# A nanobody interface on a bacterial pseudouridine synthase

The target, a bacterial pseudouridine synthase: MTQPFSKKKPARKPAKSNGFFAKPRKKPQRPSRVASKPKEVKDPIIVLFNKPFDVLCQFTDEQGRKTLKDFIPIQEVYAAGRLDRDSEGLLLLTNDGKLQAQITEPKKKTFKTYWVQVEGAPSETDLEKLRTGVELKDGLTLPAKVNIMSNPAVWPRNPPIRERANIPTTWLTIEICEGRNRQVRRMTANIGFPTLRLIRYKIGQWSLDDLPNGQYRKLDMGGKNG

The starting nanobody (VHH): QVQLQESGGGLVQAGGSLRLSCAASERISSFIRMGWFRQAPGREREFLAQINHFTGTTYYAESVKDRTTISRDNAKNTVYLEMNNLNADDTGIYFCAASRSIRRLSLETVDYWGQGTQVTVSS

Predicted starting complex, target first:
Amino acid sequence: MTQPFSKKKPARKPAKSNGFFAKPRKKPQRPSRVASKPKEVKDPIIVLFNKPFDVLCQFTDEQGRKTLKDFIPIQEVYAAGRLDRDSEGLLLLTNDGKLQAQITEPKKKTFKTYWVQVEGAPSETDLEKLRTGVELKDGLTLPAKVNIMSNPAVWPRNPPIRERANIPTTWLTIEICEGRNRQVRRMTANIGFPTLRLIRYKIGQWSLDDLPNGQYRKLDMGGKNG
Amino acid sequence: QVQLQESGGGLVQAGGSLRLSCAASERISSFIRMGWFRQAPGREREFLAQINHFTGTTYYAESVKDRTTISRDNAKNTVYLEMNNLNADDTGIYFCAASRSIRRLSLETVDYWGQGTQVTVSS
Repeated sequence: MTQPFSKKKPARKPAKSNGFFAKPRKKPQRPSRVASKPKEVKDPIIVLFNKPFDVLCQFTDEQGRKTLKDFIPIQEVYAAGRLDRDSEGLLLLTNDGKLQAQITEPKKKTFKTYWVQVEGAPSETDLEKLRTGVELKDGLTLPAKVNIMSNPAVWPRNPPIRERANIPTTWLTIEICEGRNRQVRRMTANIGFPTLRLIRYKIGQWSLDDLPNGQYRKLDMGGKNG
Repeated sequence: QVQLQESGGGLVQAGGSLRLSCAASERISSFIRMGWFRQAPGREREFLAQINHFTGTTYYAESVKDRTTISRDNAKNTVYLEMNNLNADDTGIYFCAASRSIRRLSLETVDYWGQGTQVTVSS
């Protein structure tokens, strides 16, 4: 019998920064890191990856779980954003800290499109709650675009979702500009239609189009600055 | 059952234009993409154009891209094909297609076909 554990993450970690950082300037190289500008990269790239279910959004794992290393042979790229282990779909990676910062910048409010399989059959009235905003523990959600979609012809999830007899499932599109922890799952649960499967289809201008599950596509970003 | 109904075919003079419509029995936002193919006599259906509902992105076959436009009207559940500067090689049956796949439209990825509408280009 395992004891209950009450490990709750604190809502936010207090910044223990005491203001000792060096002020911004043209930086000489330093062996230790206080704060540094992203390194300029001669050949910047963006990698689009269609992440399978149950793949860690990191390149190493001492416990032997599946990671990005099992799928992406490209050297010196790192994730630009996150996608939960139990979520599928679009993950962006880059070798360029400037691109990473641009992609993940919260103030840009980049829209993301999710394809969501929920348990049940939400009505348009139920969906309108998502569109106008729902109260989560970390505050009211921003307006979202929400529609019912036909079952997409996507790859099977392994393992399959748990389906209960006599309860239908419904696919939705949900487009949001926030990235709160497990936000789409919490939103659908809040209105009574728990998420069974979650696929991030689109981040800003990038999508899963022509990108099979477990595959990646490299985009060279070099040279053309307008 | 999803039904796609093409209209706007018929006889067109060389150098003229065509504008085809495809009305869907479901909301076109239910599909990932819709598009157009054509079939000349004795030939295999060939891809002409597609539009992705979620991105708005269009893609055209190289042979026709400089004179072809695909567009949509979500309120009417309709996708349109416009093609200019027609010639005899444009004669054939034009088919609307819809797909629920993330892959580009092809003979393998199309889920639903219309019945087709004949376009005949005369000189």

The site combines target strands, carrying Thr113, Trp115, Thr173, Tyr201 and Lys202, with loop segments from Met149 to Ala153 and from Leu208 to Asp210. It offers aromatic surface, backbone groups available for hydrogen bonds, and two adjacent acidic side chains. All three of the nanobody's binding loops, CDR1, CDR2 and CDR3, take part. Residues are numbered sequentially along each chain, with no antibody scheme.

None of these binders has been made or assayed, so every structure and binding effect is a prediction. Each variant adds one substitution to the baseline, meaning the best design so far, and is compared with it.

## CDR2 on the target's strands

For leucine in place of the binder's Phe54, the predicted verdict is a large loss of binding. Phe54 lies against five target residues: Thr113, Trp115, Met149, Thr173 and Tyr201. With leucine, the binder can no longer be placed reliably on the target. Leucine is also hydrophobic, but it is smaller and lacks a flat ring, so it probably cannot cover the same surface. Phe54 stays.

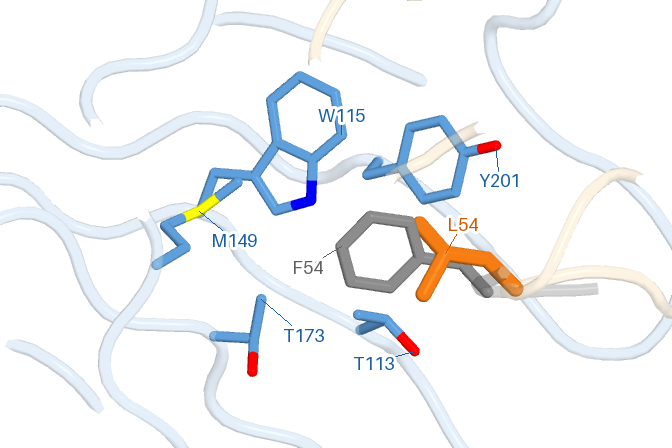
Leucine (orange) in place of Phe54 (gray), with target residues Thr113, Trp115, Met149, Thr173 and Tyr201 in blue. Here and below, any dashes link polar atoms that lie close in one sampled model; the description keeps to bonds found in a majority of the models.

Carrying tyrosine in place of Phe54, the binder is predicted to bind far less well than the baseline. The modelled complex is again too uncertain to show new contacts. Tyrosine keeps the ring and adds only a hydroxyl, which suggests that this patch lacks either the room or a hydrogen-bond partner for that group. The substitution is dropped.

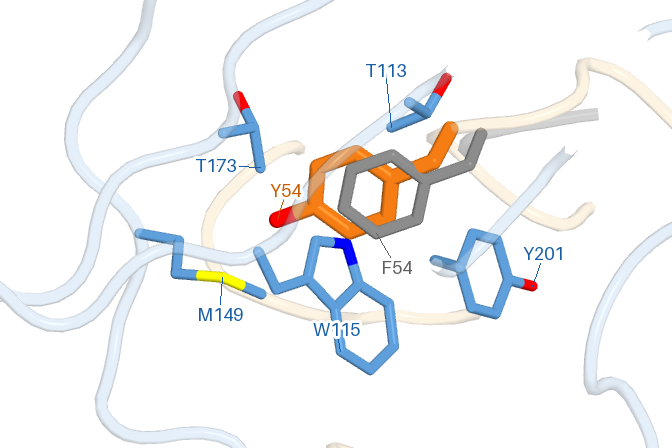
Tyrosine in place of Phe54, beside target residues Thr113, Trp115, Met149, Thr173 and Tyr201.

## CDR3 and the target's loops

With asparagine in place of Ile102, predicted binding moves sharply downward. The binder's Ile102 rests its side chain on target Trp115 and Leu208, while its backbone hydrogen-bonds to that of target Asp210. The variant has no dependable binding geometry. Asparagine is similar in size but polar, and burying its amide here would probably cost favorable interactions with water. Ile102 is kept.

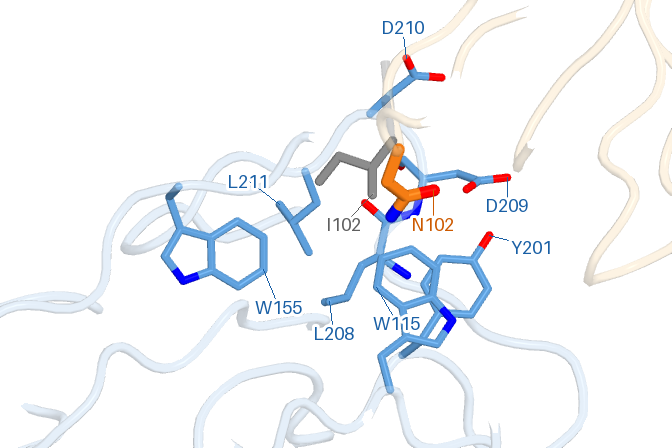
Asparagine in place of Ile102, overlaid on the baseline's pose near target Trp115, Tyr201, Leu208 and Asp210.

Tryptophan in place of Arg100 is worth a look, because it greatly impairs predicted binding. The binder's arginine hydrogen-bonds to the backbone of target Asn151, and its own backbone pairs with that of target Ala153. With tryptophan, the binder's position becomes uncertain. A rigid double ring may not fit along this loop as a flexible arginine does, and the baseline stands.

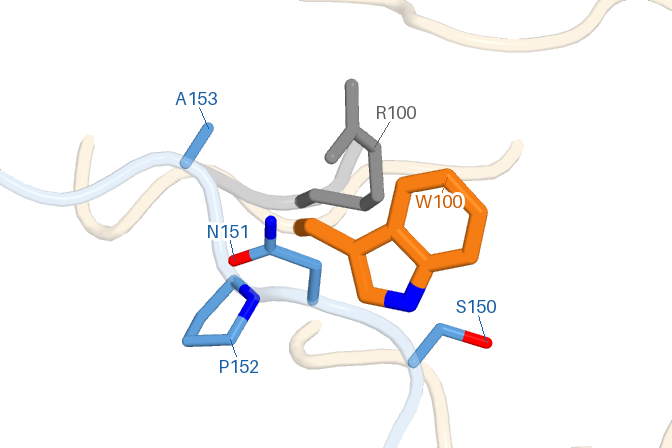
Tryptophan in place of Arg100, beside target Ser150, Asn151, Pro152 and Ala153.

## The threonines of CDR2

The computed verdict on lysine in place of Thr55 is a heavy loss of binding. The binder's threonine sits against target Lys202, whereas the variant yields no trustworthy complex. A longer, positively charged side chain could both crowd and repel that target lysine. Thr55 remains.

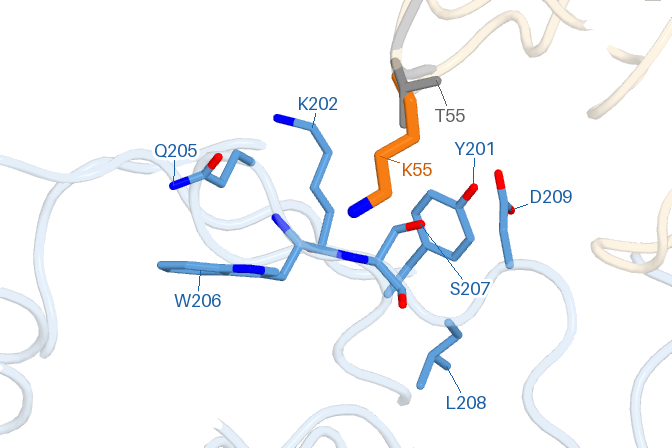
Lysine in place of Thr55, overlaid on the baseline's pose near target Tyr201, Lys202, Gln205 and Asp209.

With arginine in place of Thr57, the binder is expected to bind better than the baseline. The threonine has no consistent contact with the target, while arginine hydrogen-bonds to the backbone of target Gln205. Its length probably carries a hydrogen-bond donor across a gap that threonine cannot span. Arg57 joins the baseline.

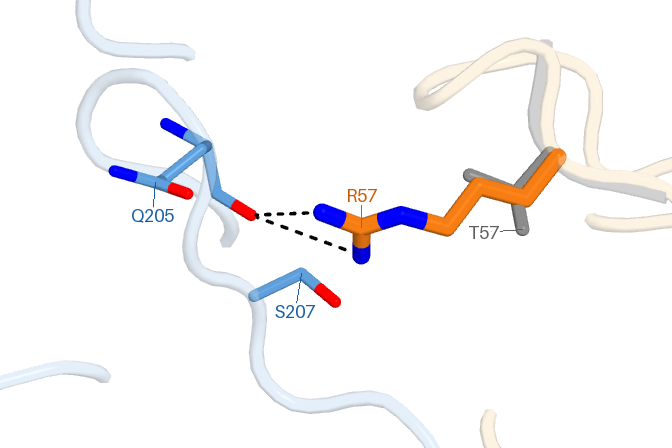
Arginine in place of Thr57, with target Gln205 and Ser207.

## Across CDR2 and CDR3

For threonine in place of Arg100, predicted binding shows no clear movement either way. In the current baseline, Arg100 lies against target Ser150, Asn151 and Pro152, besides making its two hydrogen bonds. Threonine keeps both bonds and the Pro152 contact, loses the other packing, and adds a hydrogen bond to the backbone of target Ala153. The backbone of the binder's Ser30 also gains a bond to target Ser150.

These changes plausibly cancel, suggesting that position 100 depends more on fitting the loop than on positive charge. The baseline keeps Arg100.

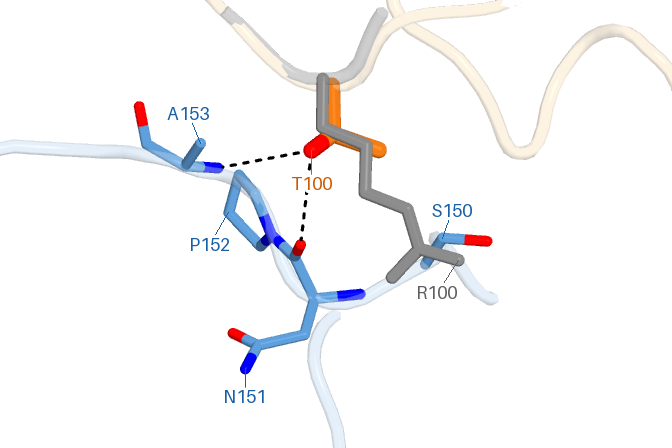
Threonine in place of Arg100, beside target Ser150, Asn151, Pro152 and Ala153.

Tryptophan in place of Phe54 deserves attention, because it severely weakens predicted binding. Phenylalanine's packing around target Trp115 and Tyr201 gives way to a complex with no reliable arrangement. Taken with leucine and tyrosine, this points to a closely fitted pocket that disfavors smaller, larger and more polar occupants alike. Phe54 is retained.

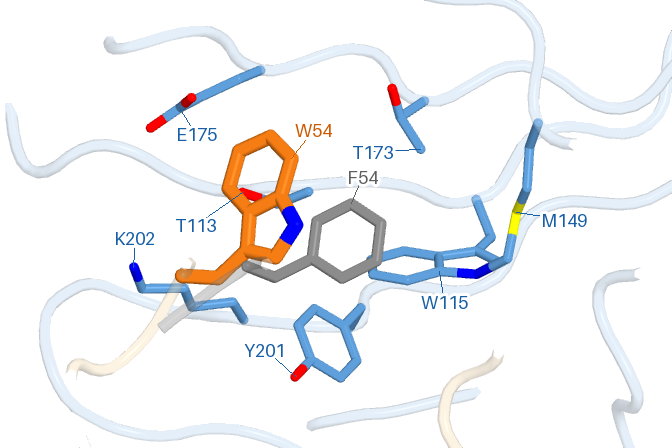
Tryptophan in place of Phe54, among target residues including Thr113, Trp115, Met149, Glu175 and Tyr201.

For tyrosine in place of Arg57, the predicted verdict is a loss. The hydrogen bond to the backbone of target Gln205 disappears, and tyrosine finds no lasting contact of its own. Its hydroxyl can donate a hydrogen bond, but the rigid ring probably cannot aim it at this partner. Arg57 stays.

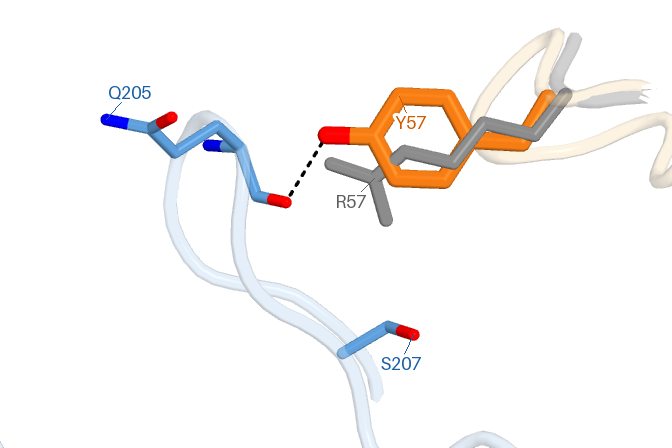
Tyrosine in place of Arg57, with target Gln205 and Ser207.

Carrying lysine in place of Ile102, the binder falls far below the baseline in computed binding. Isoleucine's contacts with target Trp115 and Leu208 have no identifiable replacement, because the variant's placement is uncertain. Although target Asp209 and Asp210 are nearby, the lysine and asparagine results both suggest that this side chain faces a nonpolar environment. Ile102 remains.

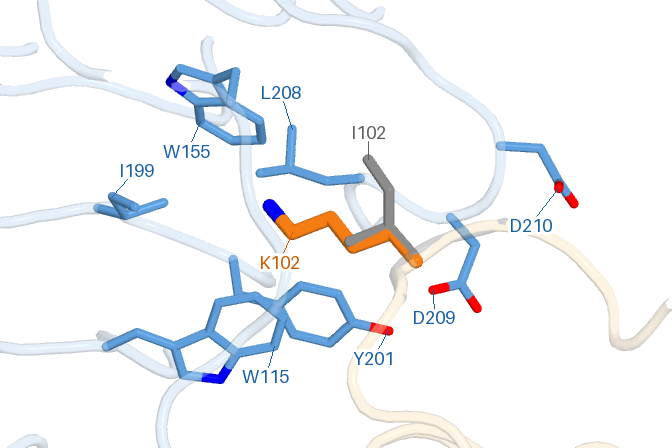
Lysine in place of Ile102, overlaid on the baseline's pose near target Trp115, Leu208, Asp209 and Asp210.

## Around the target's aspartate pair and Trp115

With tyrosine in place of Arg33, in CDR1, predicted binding moves downward. Arginine forms a salt bridge with target Asp209, and tyrosine reaches the same residue with a hydrogen bond. The partner is preserved but the charge pairing is lost, which probably explains the decline. Arg33 is kept.

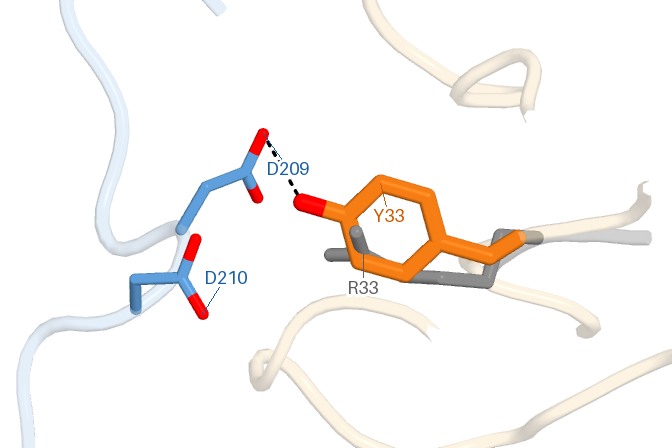
Tyrosine in place of Arg33, with target Asp209 and Asp210.

Tyrosine in place of Ile32 merits a look, because it strongly impairs modelled binding. This CDR1 isoleucine leans on target Trp115, and the variant settles into no convincing position. An aromatic neighbor does not guarantee useful ring stacking, and here the space is probably too tight for tyrosine. The baseline is unchanged.

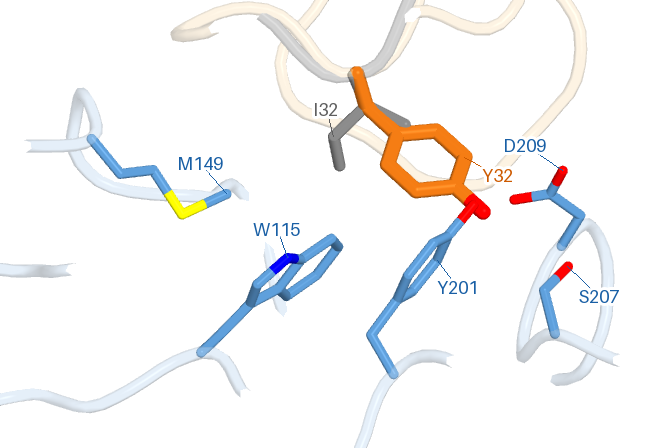
Tyrosine in place of Ile32, overlaid on the baseline's pose near target Trp115, Met149 and Tyr201.

The predicted verdict on tyrosine in place of Arg103, in CDR3, is a gain. Arginine only grazes target Asp210, whereas tyrosine lies against both Asp210 and Pro212. Aromatic rings often pack well against proline, and that contact seems more useful than a positive charge that forms no salt bridge. Tyr103 enters the baseline alongside Arg57.

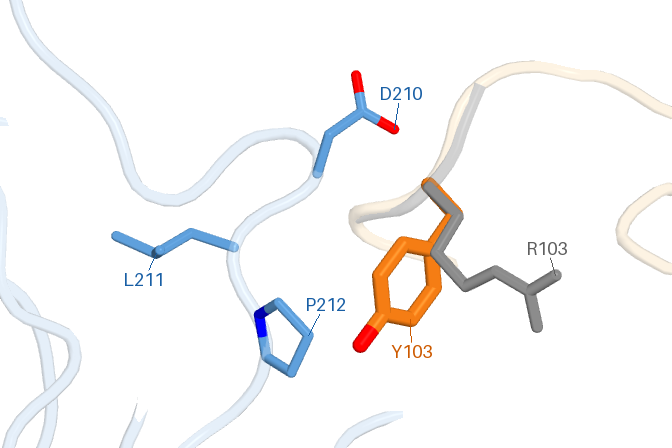
Tyrosine in place of Arg103, with target Asp210, Leu211 and Pro212.

Carrying valine in place of Ile32, the binder improves on the baseline in predicted binding. Valine is one carbon smaller and still touches target Trp115, so its own contacts do not explain the gain. Elsewhere, the binder's Ile102 now also meets target Tyr201. The smaller residue may let CDR3 settle closer, consistent with the tight space inferred from tyrosine at position 32. Val32 is carried forward.

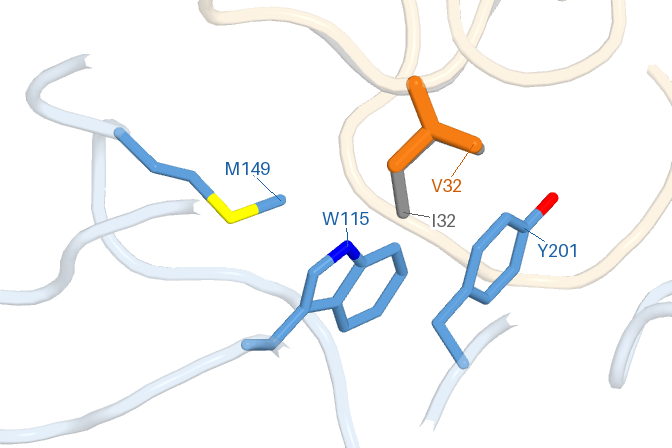
Valine in place of Ile32, with target Trp115, Met149 and Tyr201.

## The interface as a whole

The best design overall combines Val32, Arg57 and Tyr103: QVQLQESGGGLVQAGGSLRLSCAASERISSFVRMGWFRQAPGREREFLAQINHFTGRTYYAESVKDRTTISRDNAKNTVYLEMNNLNADDTGIYFCAASRSIYRLSLETVDYWGQGTQVTVSS

It is predicted to bind far better than the starting nanobody, and its interface is modelled with confidence. In this complex the binder's Glu26 also hydrogen-bonds to target Ser150, while Arg100 contacts target Ser150, Pro152 and Ala153 but no longer Asn151.

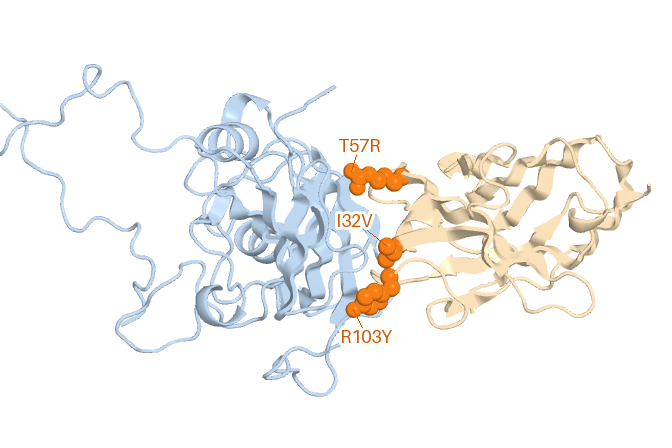
The final complex, with the target in pale blue, the binder in pale orange and the substituted Val32, Arg57 and Tyr103 side chains as orange spheres.

The predictions favor a closely fitted hydrophobic center around the target's Trp115 and Tyr201. On the binder, that means phenylalanine at 54, a nonpolar isoleucine at 102 and a small branched residue at 32, with valine preferred.

Around that center, they favor arginine at 33 to pair with target Asp209, arginine at 57 to reach the backbone of target Gln205, and tyrosine at 103 against target Pro212. Threonine suits position 55, while position 100 accepts arginine or threonine. The binder's Asn52 hydrogen-bonds to target Tyr201 and Asp209, and its Arg104 forms a salt bridge with target Asp210, though no variant tests their importance.

The predictions argue against polar or charged side chains at 102, large rings at 32 or 100, lysine at 55, and tyrosine in place of Arg33 or Arg57. At position 54, they disfavor even close chemical relatives of phenylalanine.